# Side-chain requirements for an antibody Fv against ribosomal protein uL24

A lysine stands out from the site studied here, its long hydrocarbon stem and charged tip offering a binder two kinds of chemistry. It belongs to the target, bacterial large ribosomal subunit protein uL24. All structures and binding outcomes below are computed predictions, and none comes from an assay.

Target sequence: MSIPRIKKGDTVAAIAGVNAGKSGKVLQVVPAKGRVLVEGVNLGKKTLRKTQDTPQGGIVEKEKPMALSNVLLYCPECKKGVRTGRAQDGERRTRKCKSCGHAFDS

Starting Fv: VH: QVQLQESGPGLVAPSQSLSITCTVSGFSLTSYNVNWVRQPPGKGLEWLGMILHDGNTLYNSALKSRLSISKDNSKSQVFLKMNSLHTDDTARYYCARLTSSPDHYWGQGTTVTVSS VL: DIVLTQSPASLSASVGETVTITCRASGNVFDFLAWYQQKQGKSPQLLVYYADFLADGVPSRFSGSGSGTQYSLKINSLQPDDFGSYYCQHLFQGDTFGGGTKLEIK

Predicted complex (target, then binder):
């Protein structure tokens, strides 16, 4: 059973487009669409309606989905997005940085 | 066992250059990053820069124009060079292996005094 | 560069008190944040890594917390050996330090 390249809670770096060089935590992965929501990255404006729960309404910034292929897992030792390999940790398979060997799932 | 040891000139005149060598043991410079940090007397820690396992460097942007970090992997040595010294550069200089994990190792540091 | 603003710059407290030191980052550091204790004339000693994990041998009265741009170090039941200076450091895109907090006994 392979583990996903990118999963919720990961820190990722964007590698292409207007967001290149930005980093953020993964809020959600939508594998069927090949999309990812990354906190603080690919922001767009959204108008909230006035409701009982949001009586003021207004314009807020929200993350827009971006292509999963445009992000790499951020390695804190390499200081950049990196490609990952897999390693065995007991019975678990884990993700490791292909460049320096940093373990992401400890 | 992991060790880092700084070796520097002690006393240097203003406007001259500083060169400090960090000799490491117990690990390969191709597997770990090394940081340079200084501390002026009675003041806080200031990060100067680092050389990554792959040879790339990062610098404190305020000091970048005066700094150069390099290494010789086969000799297990990391080098700090700082040009155009001021008396404000008087400090204890450390090399350190710092990671996102608990495996942090500091040298004992070497004092550099910049004075006529 | 991401700037860490540490407060307070100095702090006097009595043995047995609980103290909290804060570290605010100018940008998200994604929990790549460490805390150090430094005694006069000594190299810094790691207390906390990855925001809230204690380094080996550190007493459990120390705790780290926070996320994003706001982090804290808490020392419960202050002991005489806890005097010294405390620094936060981020390890995201460079490895800069906060300005330090000098902890003195009353």
């Amino acid at each position: 059973m392979s583990i996903p390249r990118i999963k919720k809670g990961d820190t990722v770096a964007a590698i292409a487009g207007v967001n290149a060089g930005k980093s953020g935590k993964v809020l959600q992965v939508v594998p069927a669409k090949g999309r990812v929501l990354v906190e603080g990255v690919n922001l767009g404006k959204k108008t909230l309606r006035k409701t009982q729960d949001t009586p003021q309404g207004g314009i807020v910034e929200k993350e827009k989905p971006m292509a999963l292929s445009n992000v790499l897992l951020y390695c804190p030792e390499c200081k950049k997005g990196v490609r990952t390999g897999r390693a065995q940790d007991g019975e678990r398979r884990t993700r490791k940085c292909k460049s320096c060997g940093h373990a992401f799932d400890s | 066992q992991v060790q880092l040891q700084e070796s520097g000139p002690g006393l240097v005149a203003p406007s001259q250059s500083l060169s400090i060598t960090c000799t490491v043991s117990g690990f390969s410079l191709t597997s770990y990053n090394v940081n340079w940090v200084r501390q002026p007397p009675g003041k806080g820690l200031e990060w100067l820069g680092m050389i990554l396992h792959d040879g790339n460097t990062l610098y404190n942007s305020a000091l970048k124009s005066r700094l150069s970090i390099s290494k010789d992997n086969s000799k297990s040595q990391v080098f700090l060079k700082m040009n155009s010294l001021h008396t404000d550069d008087t400090a204890r200089y450390y090399c350190a292996r710092l990671t996102s994990s608990p495996d942090h190792y500091w040298g004992q540091g070497t004092t550099v005094t910049v004075s006529s | 560069d991401i700037v860490l603003t540490q407060s307070p710059a100095s702090l006097s407290a009595s043995v047995g008190e609980t103290v909290t030191i804060t570290c605010r980052a100018s940008g998200n550091v994604f929990d790549f944040l460490a805390w150090y204790q430094q005694k006069q004339g000594k190299s810094p000693q790691l207390l906390v890594y990855y925001a809230d994990f204690l380094a080996d041998g550190v007493p459990s009265r120390f705790s780290g917390s926070g996320s994003g741009t706001q982090y804290s170090l808490k020392i419960n039941s202050l002991q005489p050996d806890d005097f010294g200076s405390y620094y936060c450091q981020h390890l995201f895109q460079g490895d800069t330090f906060g300005g330090g907090t000098k902890l003195e006994i009353k």

Binder residues carry H: for the heavy chain or L: for the light chain, numbered sequentially along each chain rather than by an antibody scheme. Target residues have no prefix.

In the starting model, the lysine, Lys79, meets H:Met50, H:Leu58, L:Asp95 and the backbone of L:Leu91. The heavy chain also covers the loop from Pro76 to Cys78, while the light chain lies across strand residues Thr11, Ser23, Gly24, Lys25 and Tyr74. This design is the current lead until a variant surpasses it.

## Trial 1. L:Phe32Leu + L:Phe92Trp

The L:Phe32Leu + L:Phe92Trp variant is predicted to keep roughly the binding strength of the current lead, which stays in place. In CDR-L1, leucine retains Pro76 but loses Tyr74. In CDR-L3, the larger tryptophan keeps Ser23 and Tyr74 and adds Thr11. Loss and gain may offset each other.

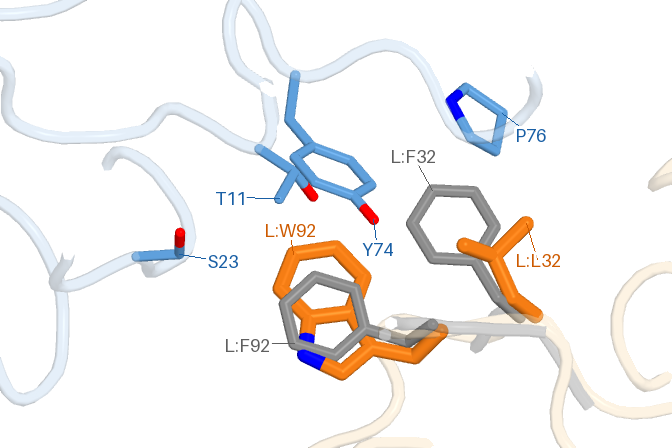
L:Phe32Leu and L:Phe92Trp beside Thr11, Ser23, Tyr74 and Pro76, with old side chains gray, new ones orange and target residues blue. Each close-up shows one of several predicted models, with close polar atoms joined by dashes; the text counts only contacts that most of the models share.

## Trial 2. L:Phe30Thr + L:Phe32Val

The predicted binding outlook for L:Phe30Thr + L:Phe32Val is strongly negative. In the current lead, L:Phe30 covers Thr11, Ser23, Gly24 and Lys25, and L:Phe32 rests against Tyr74 and Pro76. The variant cannot be placed reliably, perhaps because two short, branched side chains cannot replace that much aromatic surface.

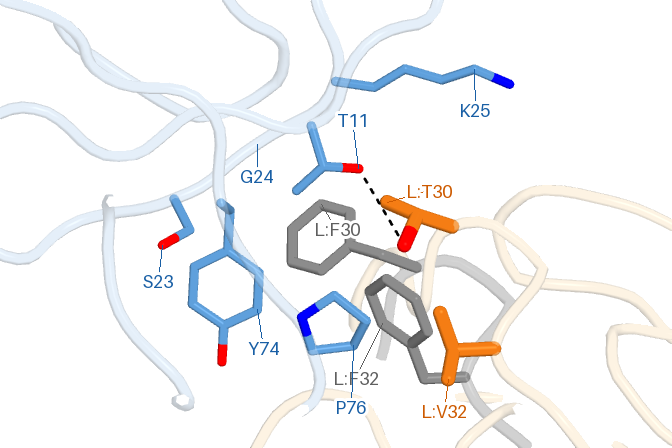
L:Phe30Thr and L:Phe32Val with Thr11, Ser23, Gly24, Lys25, Tyr74 and Pro76.

## Trial 3. H:His53Arg + H:Ser100Gly

Relative to the current lead, H:His53Arg + H:Ser100Gly seems to disfavor complex formation strongly in the prediction. H:His53, in CDR-H2, sits against Cys78, Ser99 and Cys100, while H:Ser100, in CDR-H3, touches Pro76 and hydrogen-bonds to Glu77. No dependable binding geometry emerges. Arginine may fit the cysteines poorly, or glycine may loosen CDR-H3.

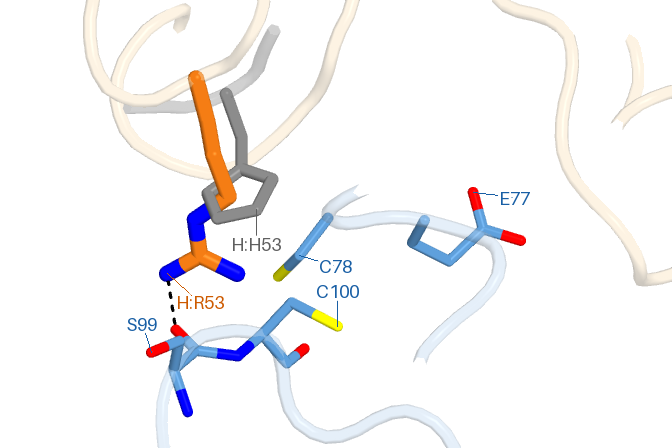
H:His53Arg near Glu77, Cys78, Ser99 and Cys100.

## Trial 4. H:Leu98Ile + H:Ser100Ala

The main point about H:Leu98Ile + H:Ser100Ala is that it strengthens the predicted interaction, and both substitutions enter the current lead. H:Ile98, like the leucine before it, only grazes Glu77. H:Ala100 gives up serine's side-chain hydrogen bond to Glu77 but keeps the backbone bond and the Pro76 contact. The hydroxyl thus appears dispensable, although the contacts do not explain the gain.

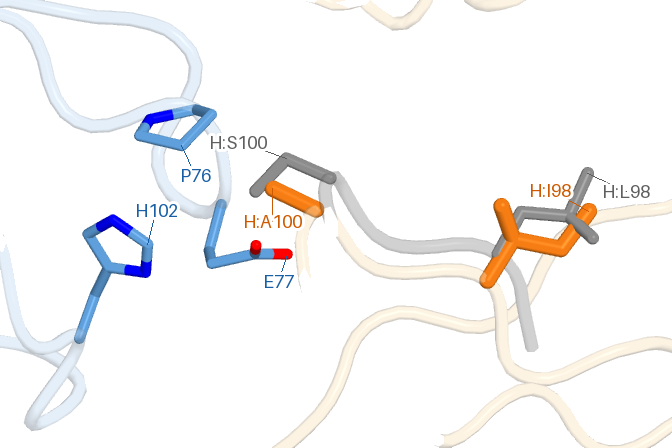
H:Leu98Ile and H:Ser100Ala near Pro76, Glu77 and His102.

## Trial 5. H:Leu58Glu + L:Phe92Glu

Relative to the current lead, H:Leu58Glu + L:Phe92Glu makes the modelled interaction much weaker. The substitutions remove a leucine lying against Lys79 and a ring lying against Ser23 and Tyr74, and the variant's position becomes uncertain. Although glutamate could in principle pair with the lysine, burying carboxylates in place of nonpolar groups is probably costly.

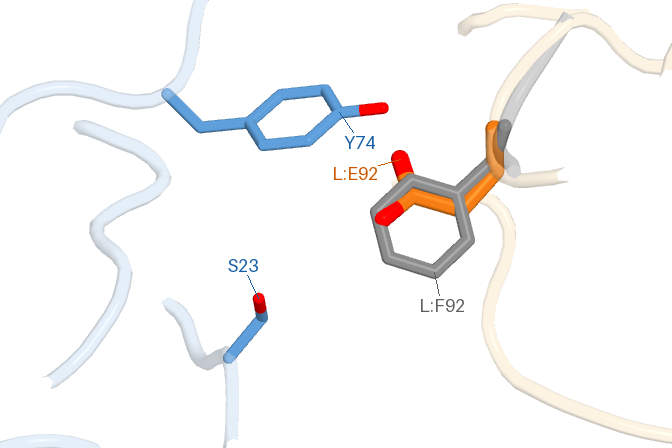
L:Phe92Glu near Ser23 and Tyr74, with the variant laid onto the earlier design's pose.

## Trial 6. H:Ser101Lys + L:Gln93Leu

With H:Ser101Lys + L:Gln93Leu, the binder ends up with better predicted binding, and the pair is carried forward. Both original residues make only marginal contact. H:Lys101 now reaches from CDR-H3 to lie against His102 and hydrogen-bond to Ser106 and the Ala103 backbone. L:Leu93 touches Lys79, and its backbone bonds to Tyr74. Either set of additions could outweigh the contact that H:Leu52 loses here with Cys78.

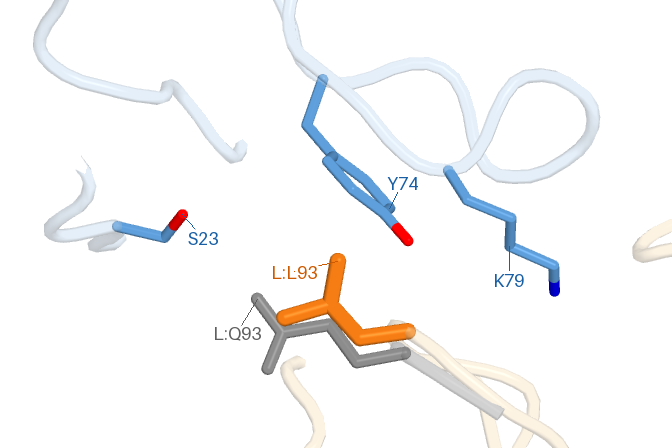
L:Gln93Leu with Ser23, Tyr74 and Lys79.

## Trial 7. H:Asp103Glu + L:Gly94Thr

The H:Asp103Glu + L:Gly94Thr variant gains predicted binding strength over the current lead and replaces it. Neither acid at H:103 in CDR-H3 contacts the target consistently, and L:94 in CDR-L3 merely brushes Lys79 before and after. The contacts offer no explanation, though an effect on loop conformation is possible.

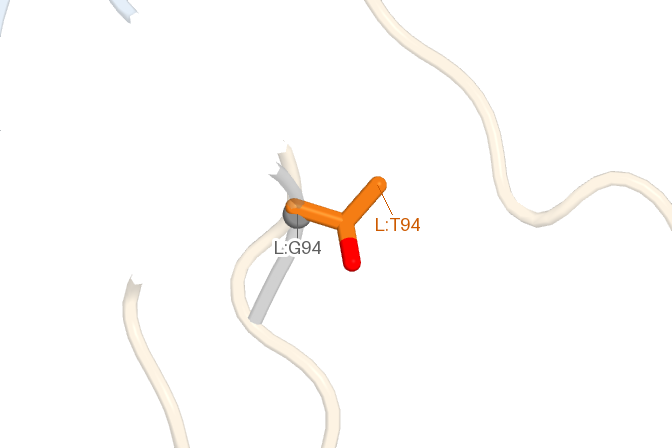
L:Gly94Thr, with no target residue close enough to be drawn.

## Trial 8. H:Ala100Pro + L:Leu91Gln

For H:Ala100Pro + L:Leu91Gln, the computed binding outlook is decidedly unfavorable. L:Gln91 preserves the backbone bond to Lys79. H:Pro100 touches Pro76, Glu77 and His102, but it has no amide hydrogen to donate, and the backbone bond to Glu77 disappears. H:Thr99 also loses Glu77 and H:Lys101 stops packing against His102, suggesting a disturbed CDR-H3.

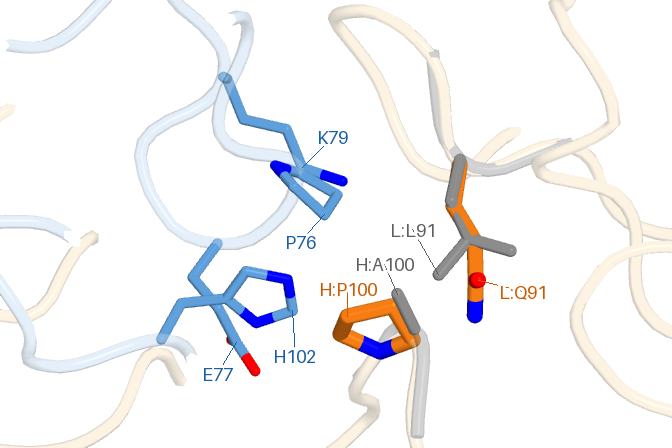
H:Ala100Pro and L:Leu91Gln with Pro76, Glu77, Lys79 and His102.

## Trial 9. L:Phe30Ala + L:Tyr50Phe

L:Phe30Ala + L:Tyr50Phe appears in the model to make complex formation far less favorable than for the current lead. L:Ala30 keeps only Thr11, and position L:50 in CDR-L2 loses its faint contact with Lys25. Elsewhere, H:Leu52 gains Lys79 while H:Lys101 loses its packing against His102. Uncovering the Ser23 to Lys25 strand is the likeliest cause, since glycine's lack of a side chain leaves a flat surface suited to a ring.

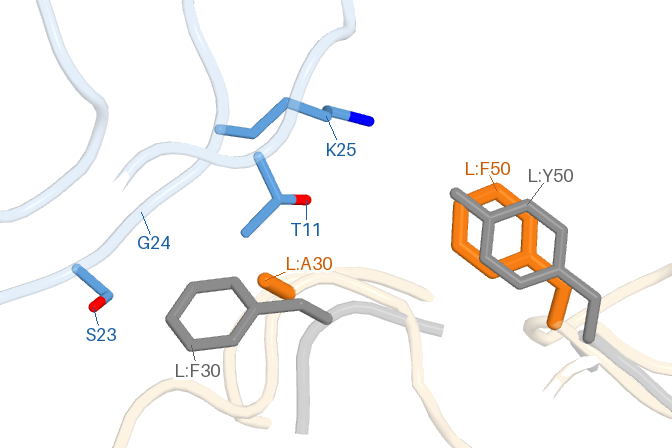
L:Phe30Ala and L:Tyr50Phe with Thr11, Ser23, Gly24 and Lys25.

## Trial 10. H:Thr99Gly + L:Asp95Phe

What matters about H:Thr99Gly + L:Asp95Phe is that it greatly weakens the predicted interaction. In the current lead, H:Thr99 rests on Glu77 and L:Asp95 forms a salt bridge with Lys79. The variant finds no trustworthy placement. Phenylalanine cannot balance the lysine's charge and glycine has no side chain to pack, so either could be responsible.

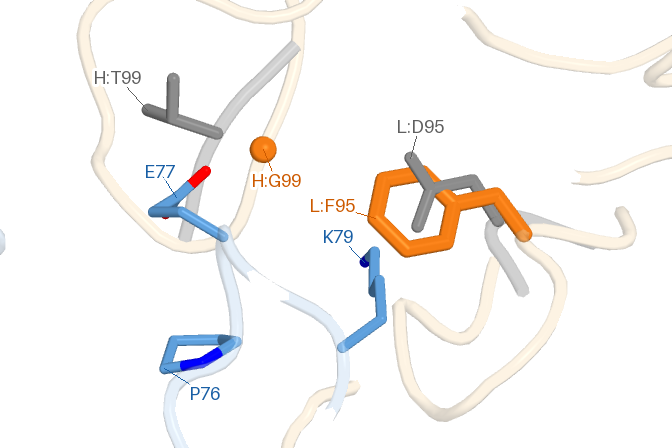
H:Thr99Gly and L:Asp95Phe near Pro76, Glu77 and Lys79, superimposed on the earlier design's pose.

## Trial 11. H:Ala100His + H:Lys101His

Compared with the current lead, H:Ala100His + H:Lys101His makes the computed interaction far weaker. H:His100 keeps alanine's contacts and adds the target's His102. H:His101 touches and hydrogen-bonds to that same residue, but lysine's bonds to Ala103 and Ser106 are gone. The shorter side chain probably cannot reach them, and two adjacent rings may crowd the loop.

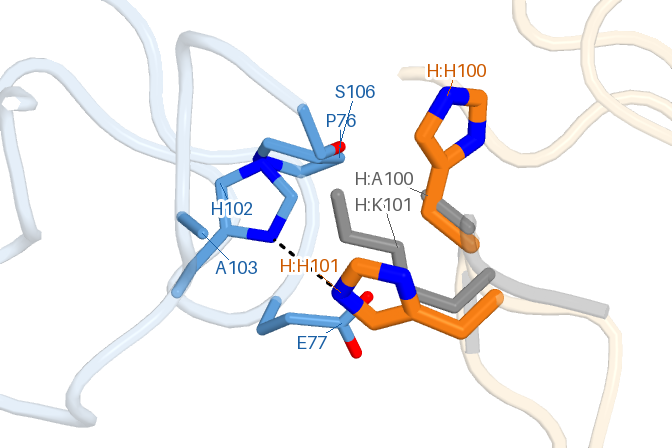
H:Ala100His and H:Lys101His with Pro76, Glu77, His102, Ala103 and Ser106.

## Trial 12. L:Leu93Glu + L:Asp95Ser

As for L:Leu93Glu + L:Asp95Ser, the binder is expected to bind much worse. These CDR-L3 positions supply a backbone bond to Tyr74 and the salt bridge to Lys79, and the altered binder cannot be positioned with confidence. Moving the negative charge two residues along the loop apparently fails to replace the aspartate.

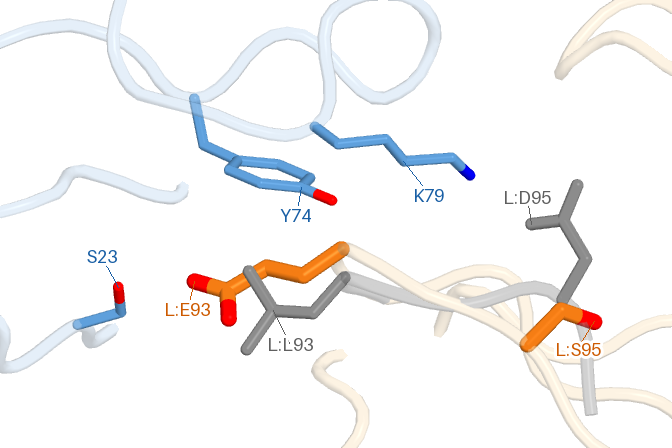
L:Leu93Glu and L:Asp95Ser near Ser23, Tyr74 and Lys79, overlaid on the earlier design's pose.

## Trial 13. L:Phe92Lys + L:Leu93Thr

The L:Phe92Lys + L:Leu93Thr variant loses much predicted strength against the current lead. L:Lys92 still touches Tyr74, bonds to it through the backbone and hydrogen-bonds to Ser23. L:Thr93 loses its own bond to Tyr74, and H:Leu58 parts from Lys79. The new polar contacts seem a poor exchange for the nonpolar ring and leucine.

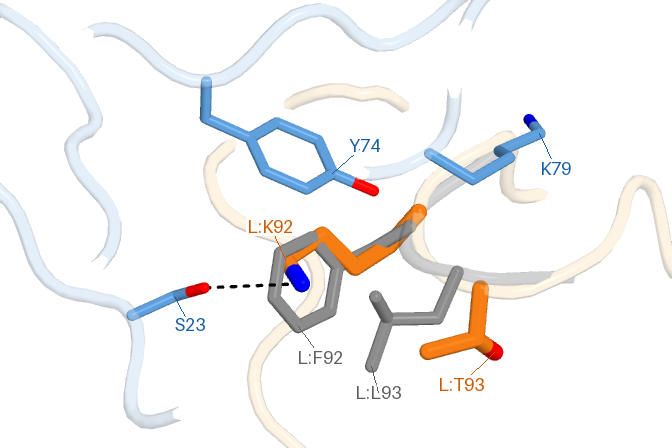
L:Phe92Lys and L:Leu93Thr with Ser23, Tyr74 and Lys79.

## Trial 14. H:Thr99Met + L:Phe30Leu

The modelled binding outlook for H:Thr99Met + L:Phe30Leu is negative. H:Met99 still rests on Glu77, L:Leu30 reaches all of phenylalanine's partners, and L:Asp31 adds packing against Lys25. The contacts therefore do not account for the decline. Leucine may cover the strand less snugly, or methionine may be too long for its place.

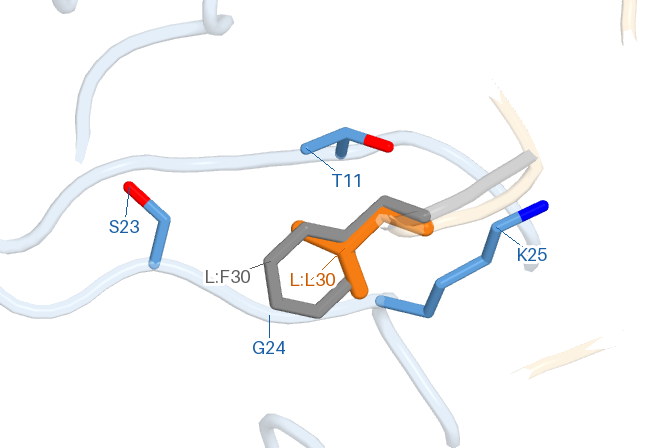
L:Phe30Leu over Thr11, Ser23, Gly24 and Lys25.

## Trial 15. H:Thr99His + L:Phe30Val

Against the current lead, H:Thr99His + L:Phe30Val seems to hinder predicted complex formation severely. H:His99 keeps the Glu77 contact and adds a hydrogen bond to it. However, L:Val30 holds only Thr11 and Lys25, and H:Lys101 no longer packs against His102. The exposure of Ser23 and Gly24 recalls the alanine variant and again suggests that L:30 needs breadth.

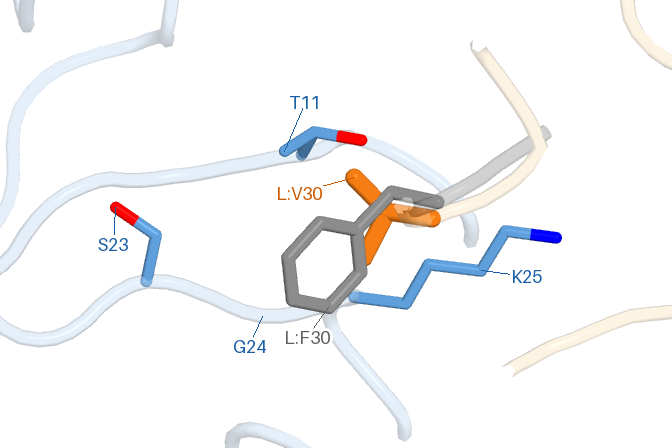
L:Phe30Val over Thr11, Ser23, Gly24 and Lys25.

## Trial 16. H:Thr99Leu + L:Phe92Trp

The finding for H:Thr99Leu + L:Phe92Trp is that it weakens the predicted interaction. H:Leu99 keeps threonine's contact with Glu77, and L:Trp92 again adds Thr11 to Ser23 and Tyr74, so no lost contact explains the result. Tryptophan's tolerance in Trial 1 casts suspicion on the leucine, although the surrounding sequence differs.

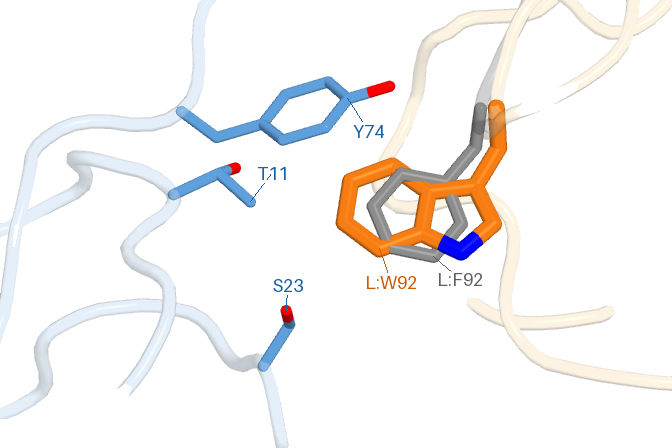
L:Phe92Trp with Thr11, Ser23 and Tyr74.

## Trial 17. H:Ala100Gly + L:Phe30Arg

Relative to the current lead, H:Ala100Gly + L:Phe30Arg makes the expected interaction much weaker. H:Gly100 keeps the backbone bond to Glu77 but loses Pro76. L:Arg30 touches Thr11 and bonds to the Ser23 backbone, yet leaves Gly24 and Lys25, whose charge may repel it. H:Leu52 gains Lys79, but packing also lapses between H:Lys101 and His102 and between L:Phe92 and Ser23.

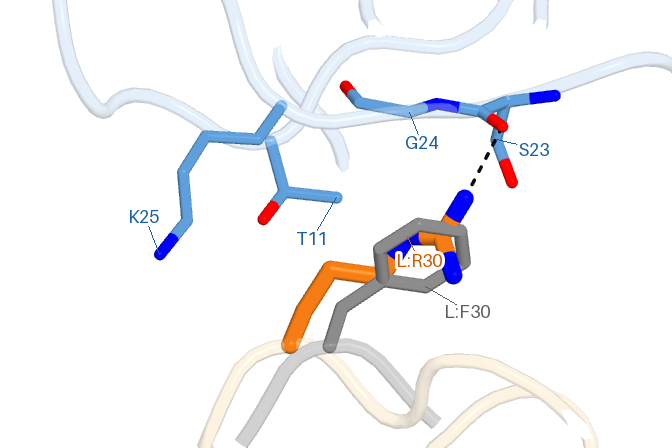
L:Phe30Arg with Thr11, Ser23, Gly24 and Lys25.

## What the target asks of a binder

The best design overall is that of Trial 7, carrying H:Leu98Ile + H:Ser100Ala + H:Ser101Lys + H:Asp103Glu + L:Gln93Leu + L:Gly94Thr. Its interface is modelled with confidence, and its predicted binding is far better than that of the start.

Final Fv: VH: QVQLQESGPGLVAPSQSLSITCTVSGFSLTSYNVNWVRQPPGKGLEWLGMILHDGNTLYNSALKSRLSISKDNSKSQVFLKMNSLHTDDTARYYCARITAKPEHYWGQGTTVTVSS VL: DIVLTQSPASLSASVGETVTITCRASGNVFDFLAWYQQKQGKSPQLLVYYADFLADGVPSRFSGSGSGTQYSLKINSLQPDDFGSYYCQHLFLTDTFGGGTKLEIK

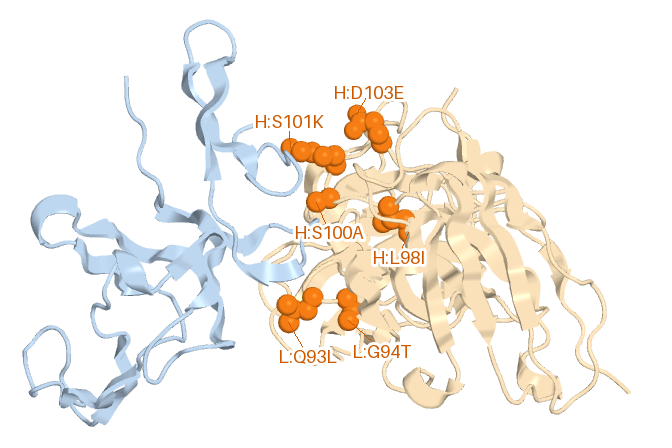
The whole final complex, with the target pale blue, the binder pale orange and side chains that differ from the start as orange spheres.

Because substitutions come in pairs, each positional preference is an inference. On the strands, the predictions favor broad nonpolar side chains: phenylalanine at L:30 over Thr11 and Ser23 to Lys25, and an aromatic ring at L:92 against Tyr74, supported by L:Phe32 and L:Leu93. Both target lysines have aspartate partners, L:Asp31 for Lys25 and L:Asp95 for Lys79, and the latter lysine is also flanked by nonpolar H:Met50 and H:Leu58.

Along the target's loops, the predictions favor threonine at H:99 against Glu77, a small residue at H:100 that touches Pro76 and keeps its backbone bond to Glu77, and a long donor such as lysine at H:101 reaching Ala103 and Ser106. H:Asn33 bonds to the Glu77 backbone, and H:His53 covers Cys78 and Cys100.

The predictions argue against shrinking L:30, placing charge at L:30 or L:92, removing the acid at L:95, enlarging H:99, and putting glycine, proline or histidine at H:100. An extra hydrogen bond is unlikely to be worth the loss of close nonpolar packing on this surface.